A phenylalanine on a strand, flanked by other nonpolar side chains and ringed by charged ones, marks the binding site on this target, a DUF3783 domain-containing protein from Lachnospiraceae. The binder is a 63-residue minibinder that presents a helix and three strands.

Target sequence: MEKILLFHGDTETERKVRNVANRLKMNMTSMSDPDPDSLLEDLAQGREVSQDVSANPEASLLLFCGLREKRLDKLLFELRREEVTVEYKAILTPVNRTWTLRHLCLEMQREKAAISRKS

Starting binder: MSNRKVKVKIRYWDEVSEEQKKIVLEVVEPKAEELIREADEGGLKKLRYLISNPAVDVVIIIE

Here is the predicted structure of the unmutated complex.
Amino acid sequence: MEKILLFHGDTETERKVRNVANRLKMNMTSMSDPDPDSLLEDLAQGREVSQDVSANPEASLLLFCGLREKRLDKLLFELRREEVTVEYKAILTPVNRTWTLRHLCLEMQREKAAISRKS
Amino acid sequence: MSNRKVKVKIRYWDEVSEEQKKIVLEVVEPKAEELIREADEGGLKKLRYLISNPAVDVVIIIE
């Protein structure tokens, strides 16, 4: 039920995230080339649509599923302590569970641009 | 329905510049308003959102 999804992680990032997941006893799945048209809820269940993906920007992303507040707090602390570096982090929510991964990535790019004040 | 509780948890806030703090708060405020609408429209008892920022961990909680 508690699950961490890593998208587009390199080998070092995957190792660090797996160390944290093991320490906290959370399930972890790494997808180096996920189908961006898959729904987040399907990816969280290990389901994929058939893939023939074009080259997409390969930003690393962590998606956190099924975590209560105090478990999420521990996870965020341990990820920082382990020096995990990813471009984006998000929580799977009732709102975004039916988004495609492509849609999530676009929203996160928009949010990052707003924070960095670069258009 | 107008009495939703909004909690913002921010880790590592004292490690960022005042300029970055201002920018983060400018993002948090409209996002919280959006989340309130989404929670109301979906009939959700609780909605959480993590703002993707490498310097701070910001979690917005709508109840």
């Amino acid at each position: 039920m508690e699950k961490i999804l890593l998208f587009h992680g390199d080998t070092e990032t995957e190792r660090k995230v797996r160390n944290v997941a093991n320490r906290l006893k959370m399930n972890m799945t790494s997808m180096s080339d996920p189908d961006p048209d898959s729904l987040l809820e399907d990816l969280a269940q290990g389901r994929e649509v058939s893939q023939d993906v074009s080259a997409n920007p390969e930003a690393s992303l962590l998606l956190f599923c099924g975590l209560r507040e105090k478990r999420l707090d521990k996870l965020l602390f341990e990820l920082r302590r382990e020096e995990v570096t990813v471009e984006y982090k998000a929580i799977l929510t009732p709102v975004n569970r039916t988004w495609t991964l492509r849609h999530l990535c676009l929203e996160m790019q928009r949010e990052k641009a707003a924070i960095s004040r670069k258009s | 329905m107008s009495n939703r509780k909004v909690k913002v948890k921010i880790r590592y806030w004292d490690e960022v510049s005042e300029e970055q703090k201002k920018i983060v708060l400018e993002v948090v405020e409209p996002k919280a308003e959006e989340l309130i609408r989404e929670a109301d429209e979906g009939g959700l008892k609780k909605l959480r959102y993590l703002i993707s920022n490498p310097a701070v961990d910001v979690v917005i909680i709508i109840e």

All structures and outcomes here are predictions, with no binding experiment behind them. Each mutant is made from, and compared with, the best design so far.

## Positions 23 and 52

What do I23V and S52L do? Together they are predicted to weaken binding. In the binder's helix, Val23 still meets target Ile115. On its second strand, Leu52 reaches target Met108 but lacks serine's hydroxyl, and the hydrogen bond to the target's Lys89 backbone disappears, a possible cost.

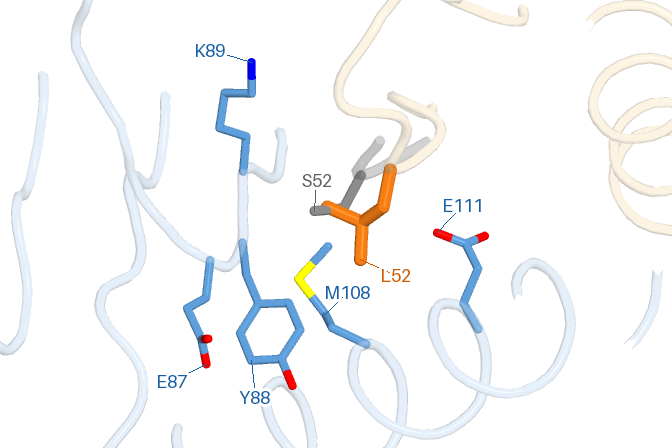
S52L near target Tyr88, Lys89 and Met108, with the old side chain gray, the new one orange and target residues blue. Throughout, dashed lines are the polar contacts of just the one model drawn; the text counts only contacts that most of the models share.

## Positions 44 and 47

How do L44V and L47V fare? The calculation disfavors them. The binder's loop keeps its contact with target Pro94 through Val44, but Val47, on the second strand, loses target Thr93 and Val95. Valine may be too short to reach them.

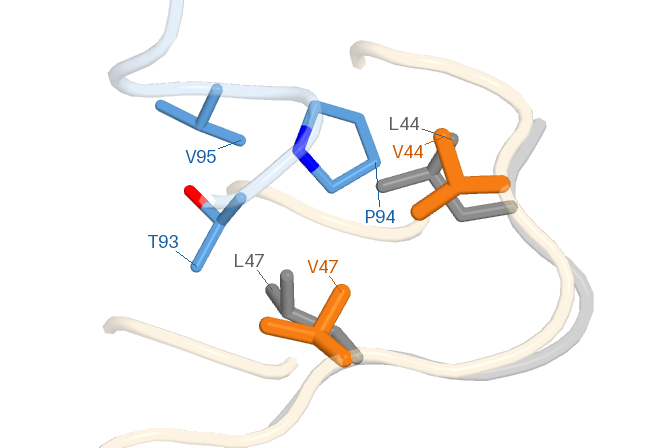
L47V and L44V beside target Thr93, Pro94 and Val95.

## Positions 23 and 48

What follows from I23N with R48V? Predicted binding is stronger, and both mutations are kept. Binder Asn23 still rests against target Ile115 and adds hydrogen bonds to the backbone there and at Arg117, a natural role for an amide. These plausibly outweigh the change on the second strand, where Val48 gives up arginine's bond to the target's Leu67 backbone and only grazes the surface.

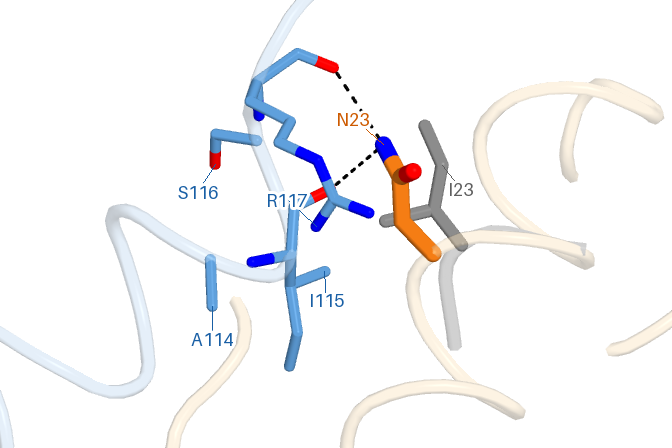
I23N beside the target stretch from Ala114 to Arg117.

## Positions 23 and 40

What about N23A with D40E? This mutant is disfavored by the calculation. Binder Ala23 touches target Ile115, but its methyl group cannot make asparagine's hydrogen bonds. Helix position 40 has no stable target contact before or after, so the missing amide is the likelier cause.

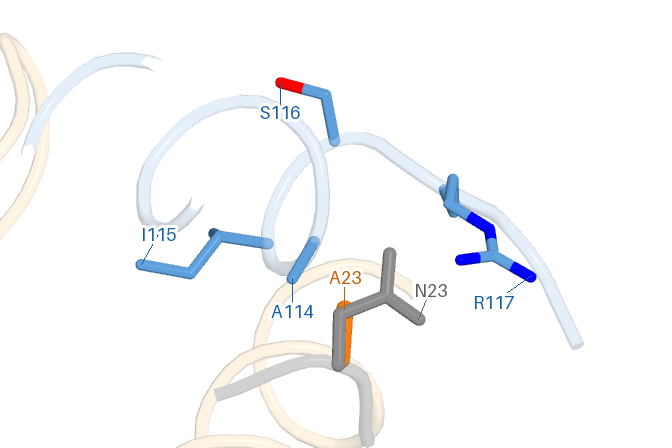
N23A near target Ile115 and Arg117.

## Positions 11 and 26

How does the binder respond to R11V and E26I? Predicted binding is far weaker. Arg11, on its first strand, had contacted target Asp73 and Leu76, while Glu26 in its helix paired with target Arg117. Nonpolar replacements remove both of their salt bridges, but the mutant cannot be placed reliably on the target, so any explanation is tentative.

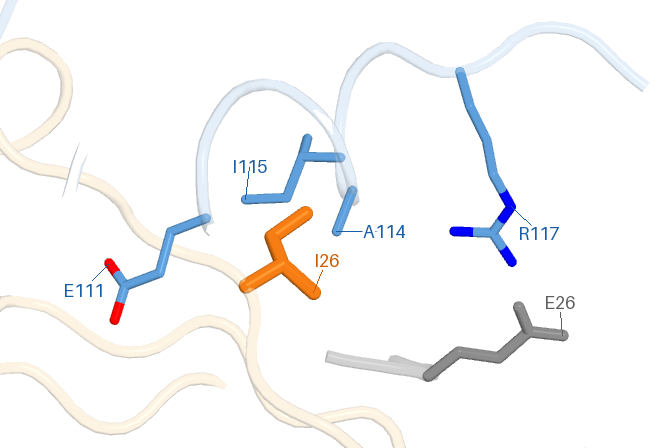
E26I, laid onto the earlier design's pose, near target Ile115 and Arg117.

## Positions 52 and 59

What comes of S52E and V59I? The pair is predicted to weaken binding. Binder Glu52 trades serine's bond to the target's Lys89 backbone for a salt bridge with that lysine, and third-strand Ile59 adds target Leu76 to its Leu72 contact. Binder Asp57 loses its own bridge to target Lys89, so the new acid may simply compete with it.

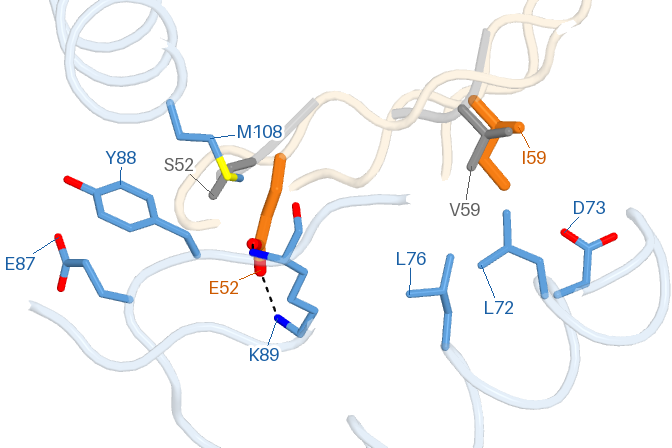
S52E and V59I with target Leu72, Leu76, Tyr88 and Lys89.

## Positions 42 and 48

Where do G42M and V48R lead? They are favored by the calculation and join the best design so far. Glycine offered no stable contact, whereas Met42 in the binder's helix lays a flexible nonpolar chain against target Pro94 and Val95. Binder Arg48 recovers its hydrogen bond to the target's Leu67 backbone. Either or both could account for the gain.

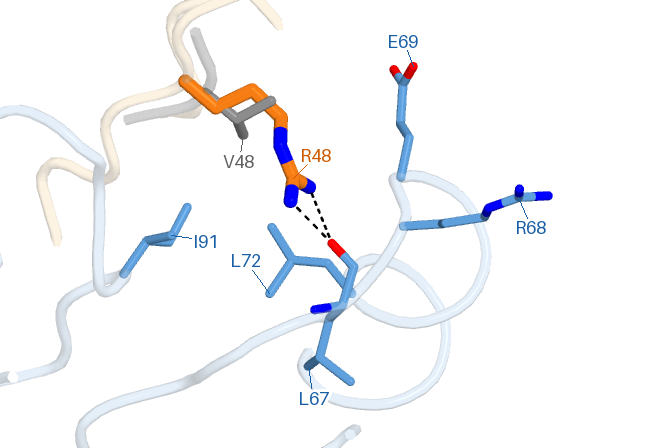
V48R beside target Leu67, Arg68 and Glu69.

## Positions 24 and 55

What is the effect of V24L and A55N? Predicted binding is about the same, and neither is kept. The binder's helix meets target Ile115 with either valine or leucine at 24. Its loop residue Ala55 only brushed target Arg80, so little is lost when Asn55 makes no lasting contact.

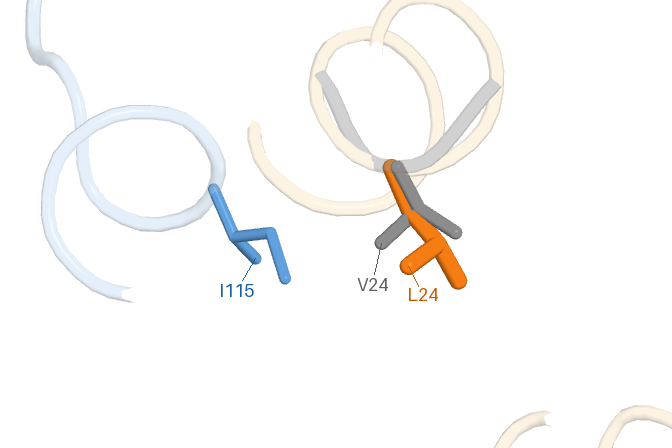
V24L next to target Ile115.

## Positions 7 and 49

How do K7T and Y49F compare? The calculation disfavors this mutant. On the binder's first strand, Thr7 cannot keep lysine's salt bridge to target Glu69. On the second, Phe49 still lies against target Glu111 but has no hydroxyl to bond with it. Both target acids lose a polar partner, and either loss may matter.

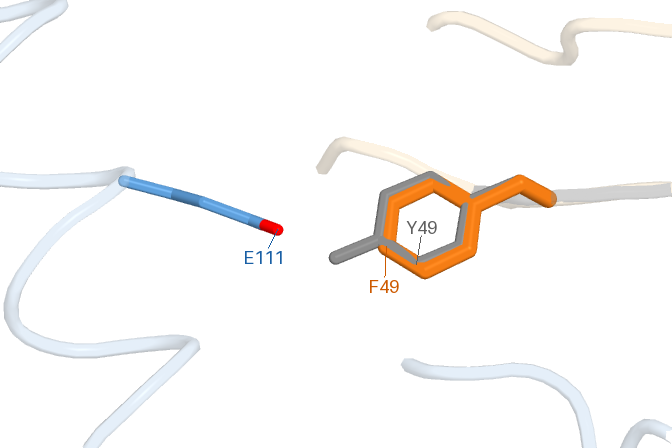
Y49F next to target Glu111.

## Positions 19 and 50

What happens with E19D and L50A? They are predicted to weaken binding greatly. Leu50, on the binder's second strand, had nestled against target Phe64, Lys89, Ala90 and Ile91; alanine reaches only Ile91, probably leaving a hollow. In the binder's helix, the shorter Asp19 also loses target Lys118 and Ser119, so the cost may be shared.

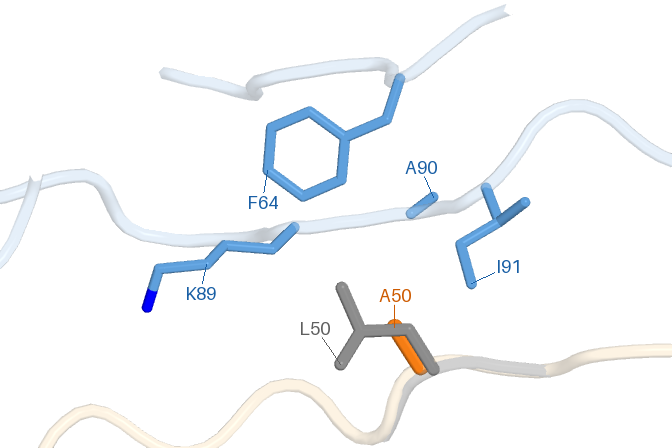
L50A facing target Phe64, Lys89, Ala90 and Ile91.

## Positions 7 and 26

And K7L with E26P? Predicted binding is weaker. The binder loses the salt bridges from Lys7 to target Glu69 and from Glu26 to target Arg117. Proline may also distort the helix, which would fit the loss of the hydrogen bonds made by nearby binder residues Glu19 and Asn23.

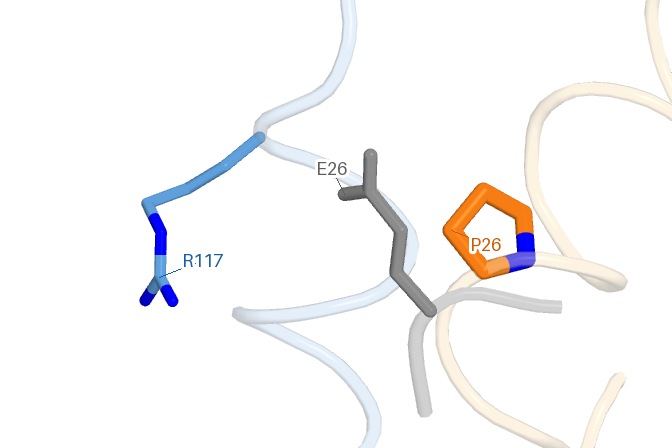
E26P near target Arg117.

## Positions 11 and 50

What do R11P and L50I bring? This combination is disfavored by the calculation. Binder Pro11 touches target Leu76 but gives up the salt bridge to Asp73, and proline generally suits strands poorly. Binder Ile50 gains target Leu76 while losing Phe64, suggesting that side-chain shape matters even when size is unchanged.

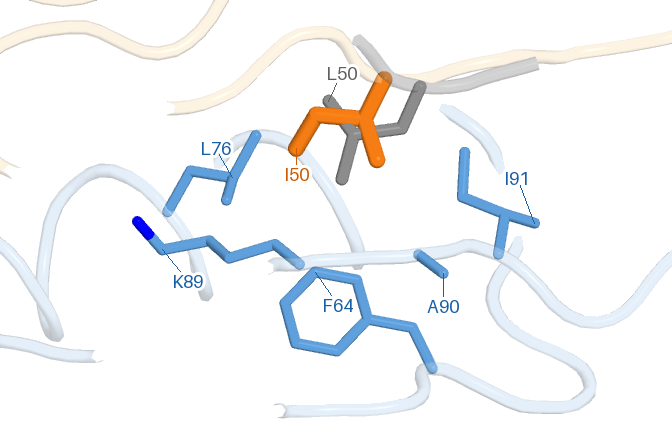
L50I among target Phe64, Leu76 and Ile91.

## Positions 26 and 50

How do E26W and L50Y turn out? Binding is predicted to weaken. Binder Trp26 leans on target Lys118 in place of the salt bridge to Arg117. Binder Tyr50 picks up target Leu76 but loses Phe64 and Ala90, perhaps because a flat, polar-tipped ring cannot settle where leucine does. Salt bridges from binder Lys7 and Arg11 also vanish.

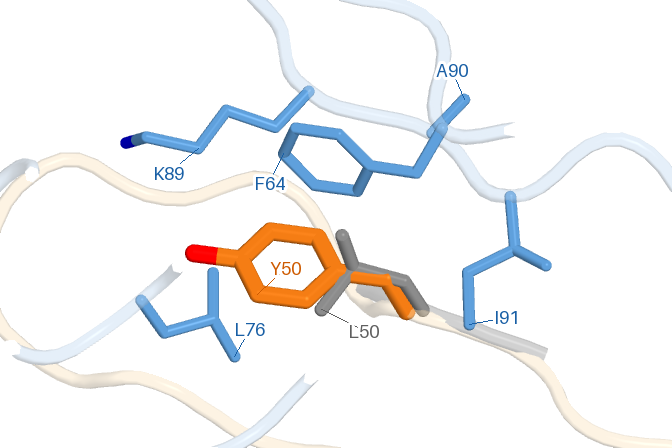
L50Y among target Phe64, Leu76, Ala90 and Ile91.

## Positions 23 and 42

What if N23I is paired with M42L? The calculation disfavors the pair. Binder Ile23 retains contact with target Ile115 but cannot hydrogen-bond to the backbone as asparagine did. Binder Leu42 keeps target Val95 and loses Pro94. The result again fits a preference for an amide at 23, though the two effects are not separated.

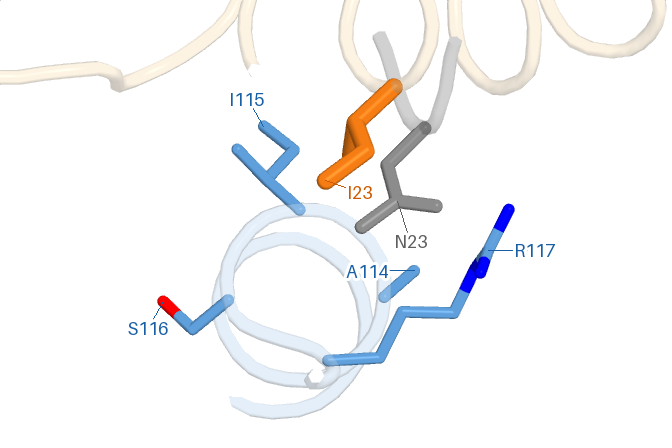
N23I near target Ile115 and Arg117.

## Positions 24 and 57

What results from V24A and D57A? Predicted binding is much weaker. Binder Ala24 now only skims target Ile115. On the third strand, Ala57 loses both aspartate's contact with target Leu76 and its salt bridge to Lys89. Trimming two separate parts of the interface may let the binder shift, as several contacts elsewhere also change.

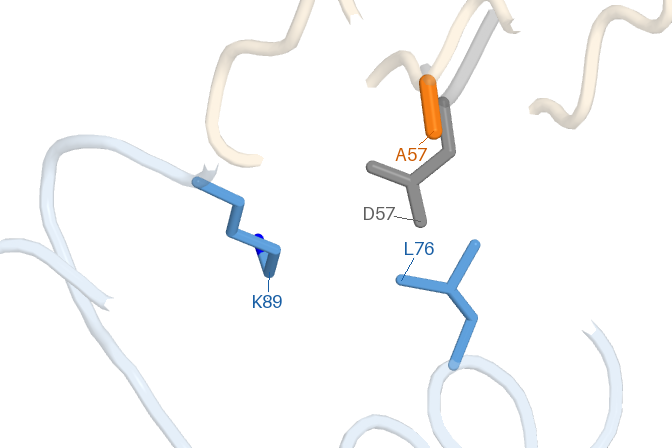
D57A near target Leu76 and Lys89.

## Positions 26 and 31

How does the helix take E26L and K31Y? They are predicted to weaken binding. Binder Tyr31 lies against target Glu111, which lysine hardly reached, but Leu26 makes no stable contact where glutamate had paired with target Arg117. The added ring apparently does not make up for that bridge and other contacts lost elsewhere.

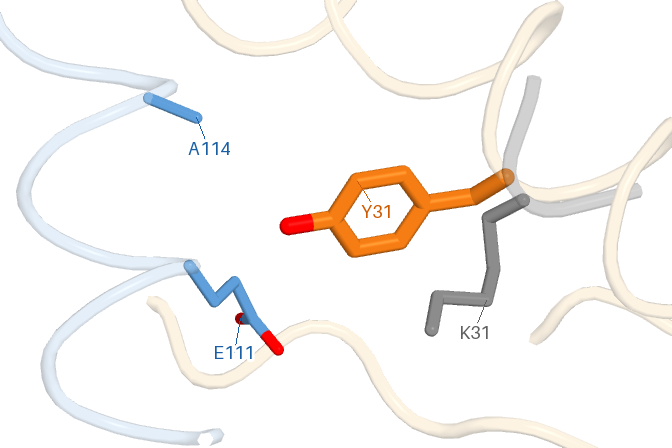
K31Y beside target Glu111 and Ala114.

## Positions 19 and 46

What do E19K and K46I change? Predicted binding is essentially unchanged, so the best design so far stands. Despite the reversed charge, binder Lys19 keeps glutamate's contact with target Lys118 and a hydrogen bond to the Ser119 backbone, hinting that reach matters more than charge. Binder loop position 46 loses only a glancing contact with target Glu69.

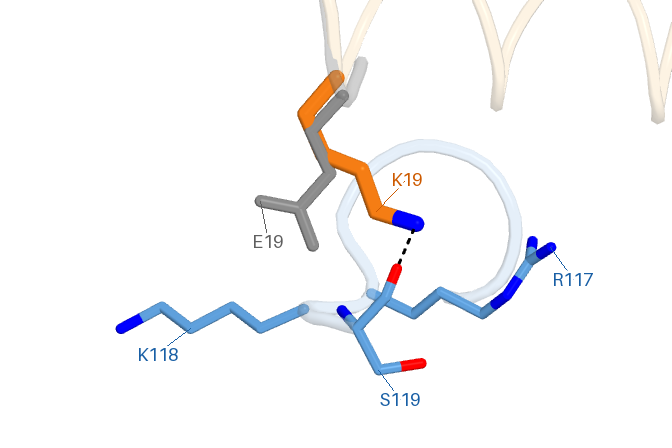
E19K beside target Arg117, Lys118 and Ser119.

## Positions 13 and 14

What about W13F with D14G? These are predicted to strengthen binding, and both are kept. In this binder loop, Phe13 rests against target Arg80, whereas tryptophan had no stable contact. Position 14 stays off the target, but glycine may help the loop rearrange. Binder Ser52 gains a backbone-to-backbone hydrogen bond with target Lys89, and binder Lys31 a salt bridge with target Glu107, although binder Arg11 lets go of target Asp73.

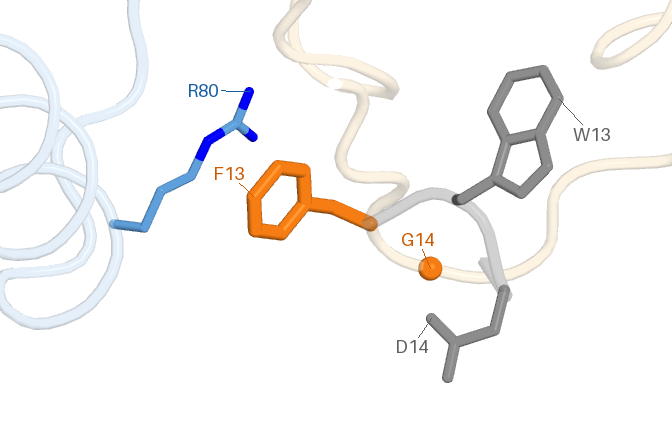
W13F and D14G near target Arg80, with the old binder laid onto the new pose.

## The resulting design

The best design overall carries W13F, D14G, I23N and G42M, with Arg48 restored. Its predicted binding is far stronger than the starting binder's, and its interface is modelled with confidence.

Final binder: MSNRKVKVKIRYFGEVSEEQKKNVLEVVEPKAEELIREADEMGLKKLRYLISNPAVDVVIIIE

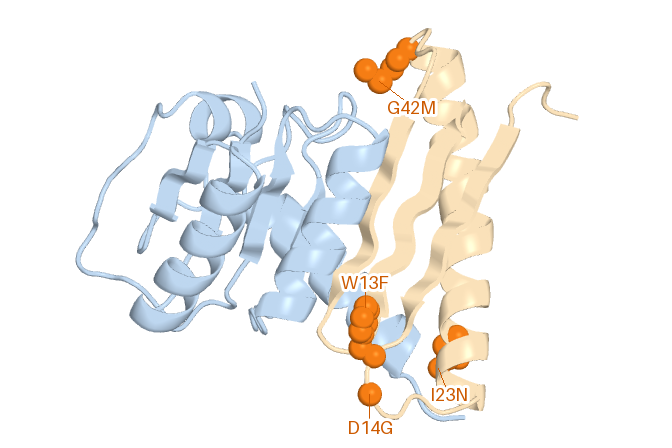
The whole final complex, with the target pale blue, the binder pale orange and side chains that differ from the start as orange spheres.

## What the target wants

The predictions favor a binder whose second strand carries the middle of the interface: Leu50 against target Phe64, Ala90 and Ile91, flanked by Arg48, Tyr49 and Ser52 as hydrogen-bond partners. Along the binder's helix, they favor an amide at 23 for the target's Ile115 and Arg117 backbone, valine or leucine at 24, an acid at 26 for target Arg117, and methionine at 42 for target Pro94 and Val95. A long side chain of either charge appears acceptable at binder position 19. Near target Arg80, the favored binder has Phe13 followed by glycine, along with Asp57, which ends up paired with that arginine.

Because mutations came in pairs, these preferences are inferences. The predictions argue against shrinking or reshaping binder Leu50, shortening Leu47, putting proline into the helix or first strand, and exchanging polar side chains that bond to the target for nonpolar ones at 23, 26, 49, 52 or 57.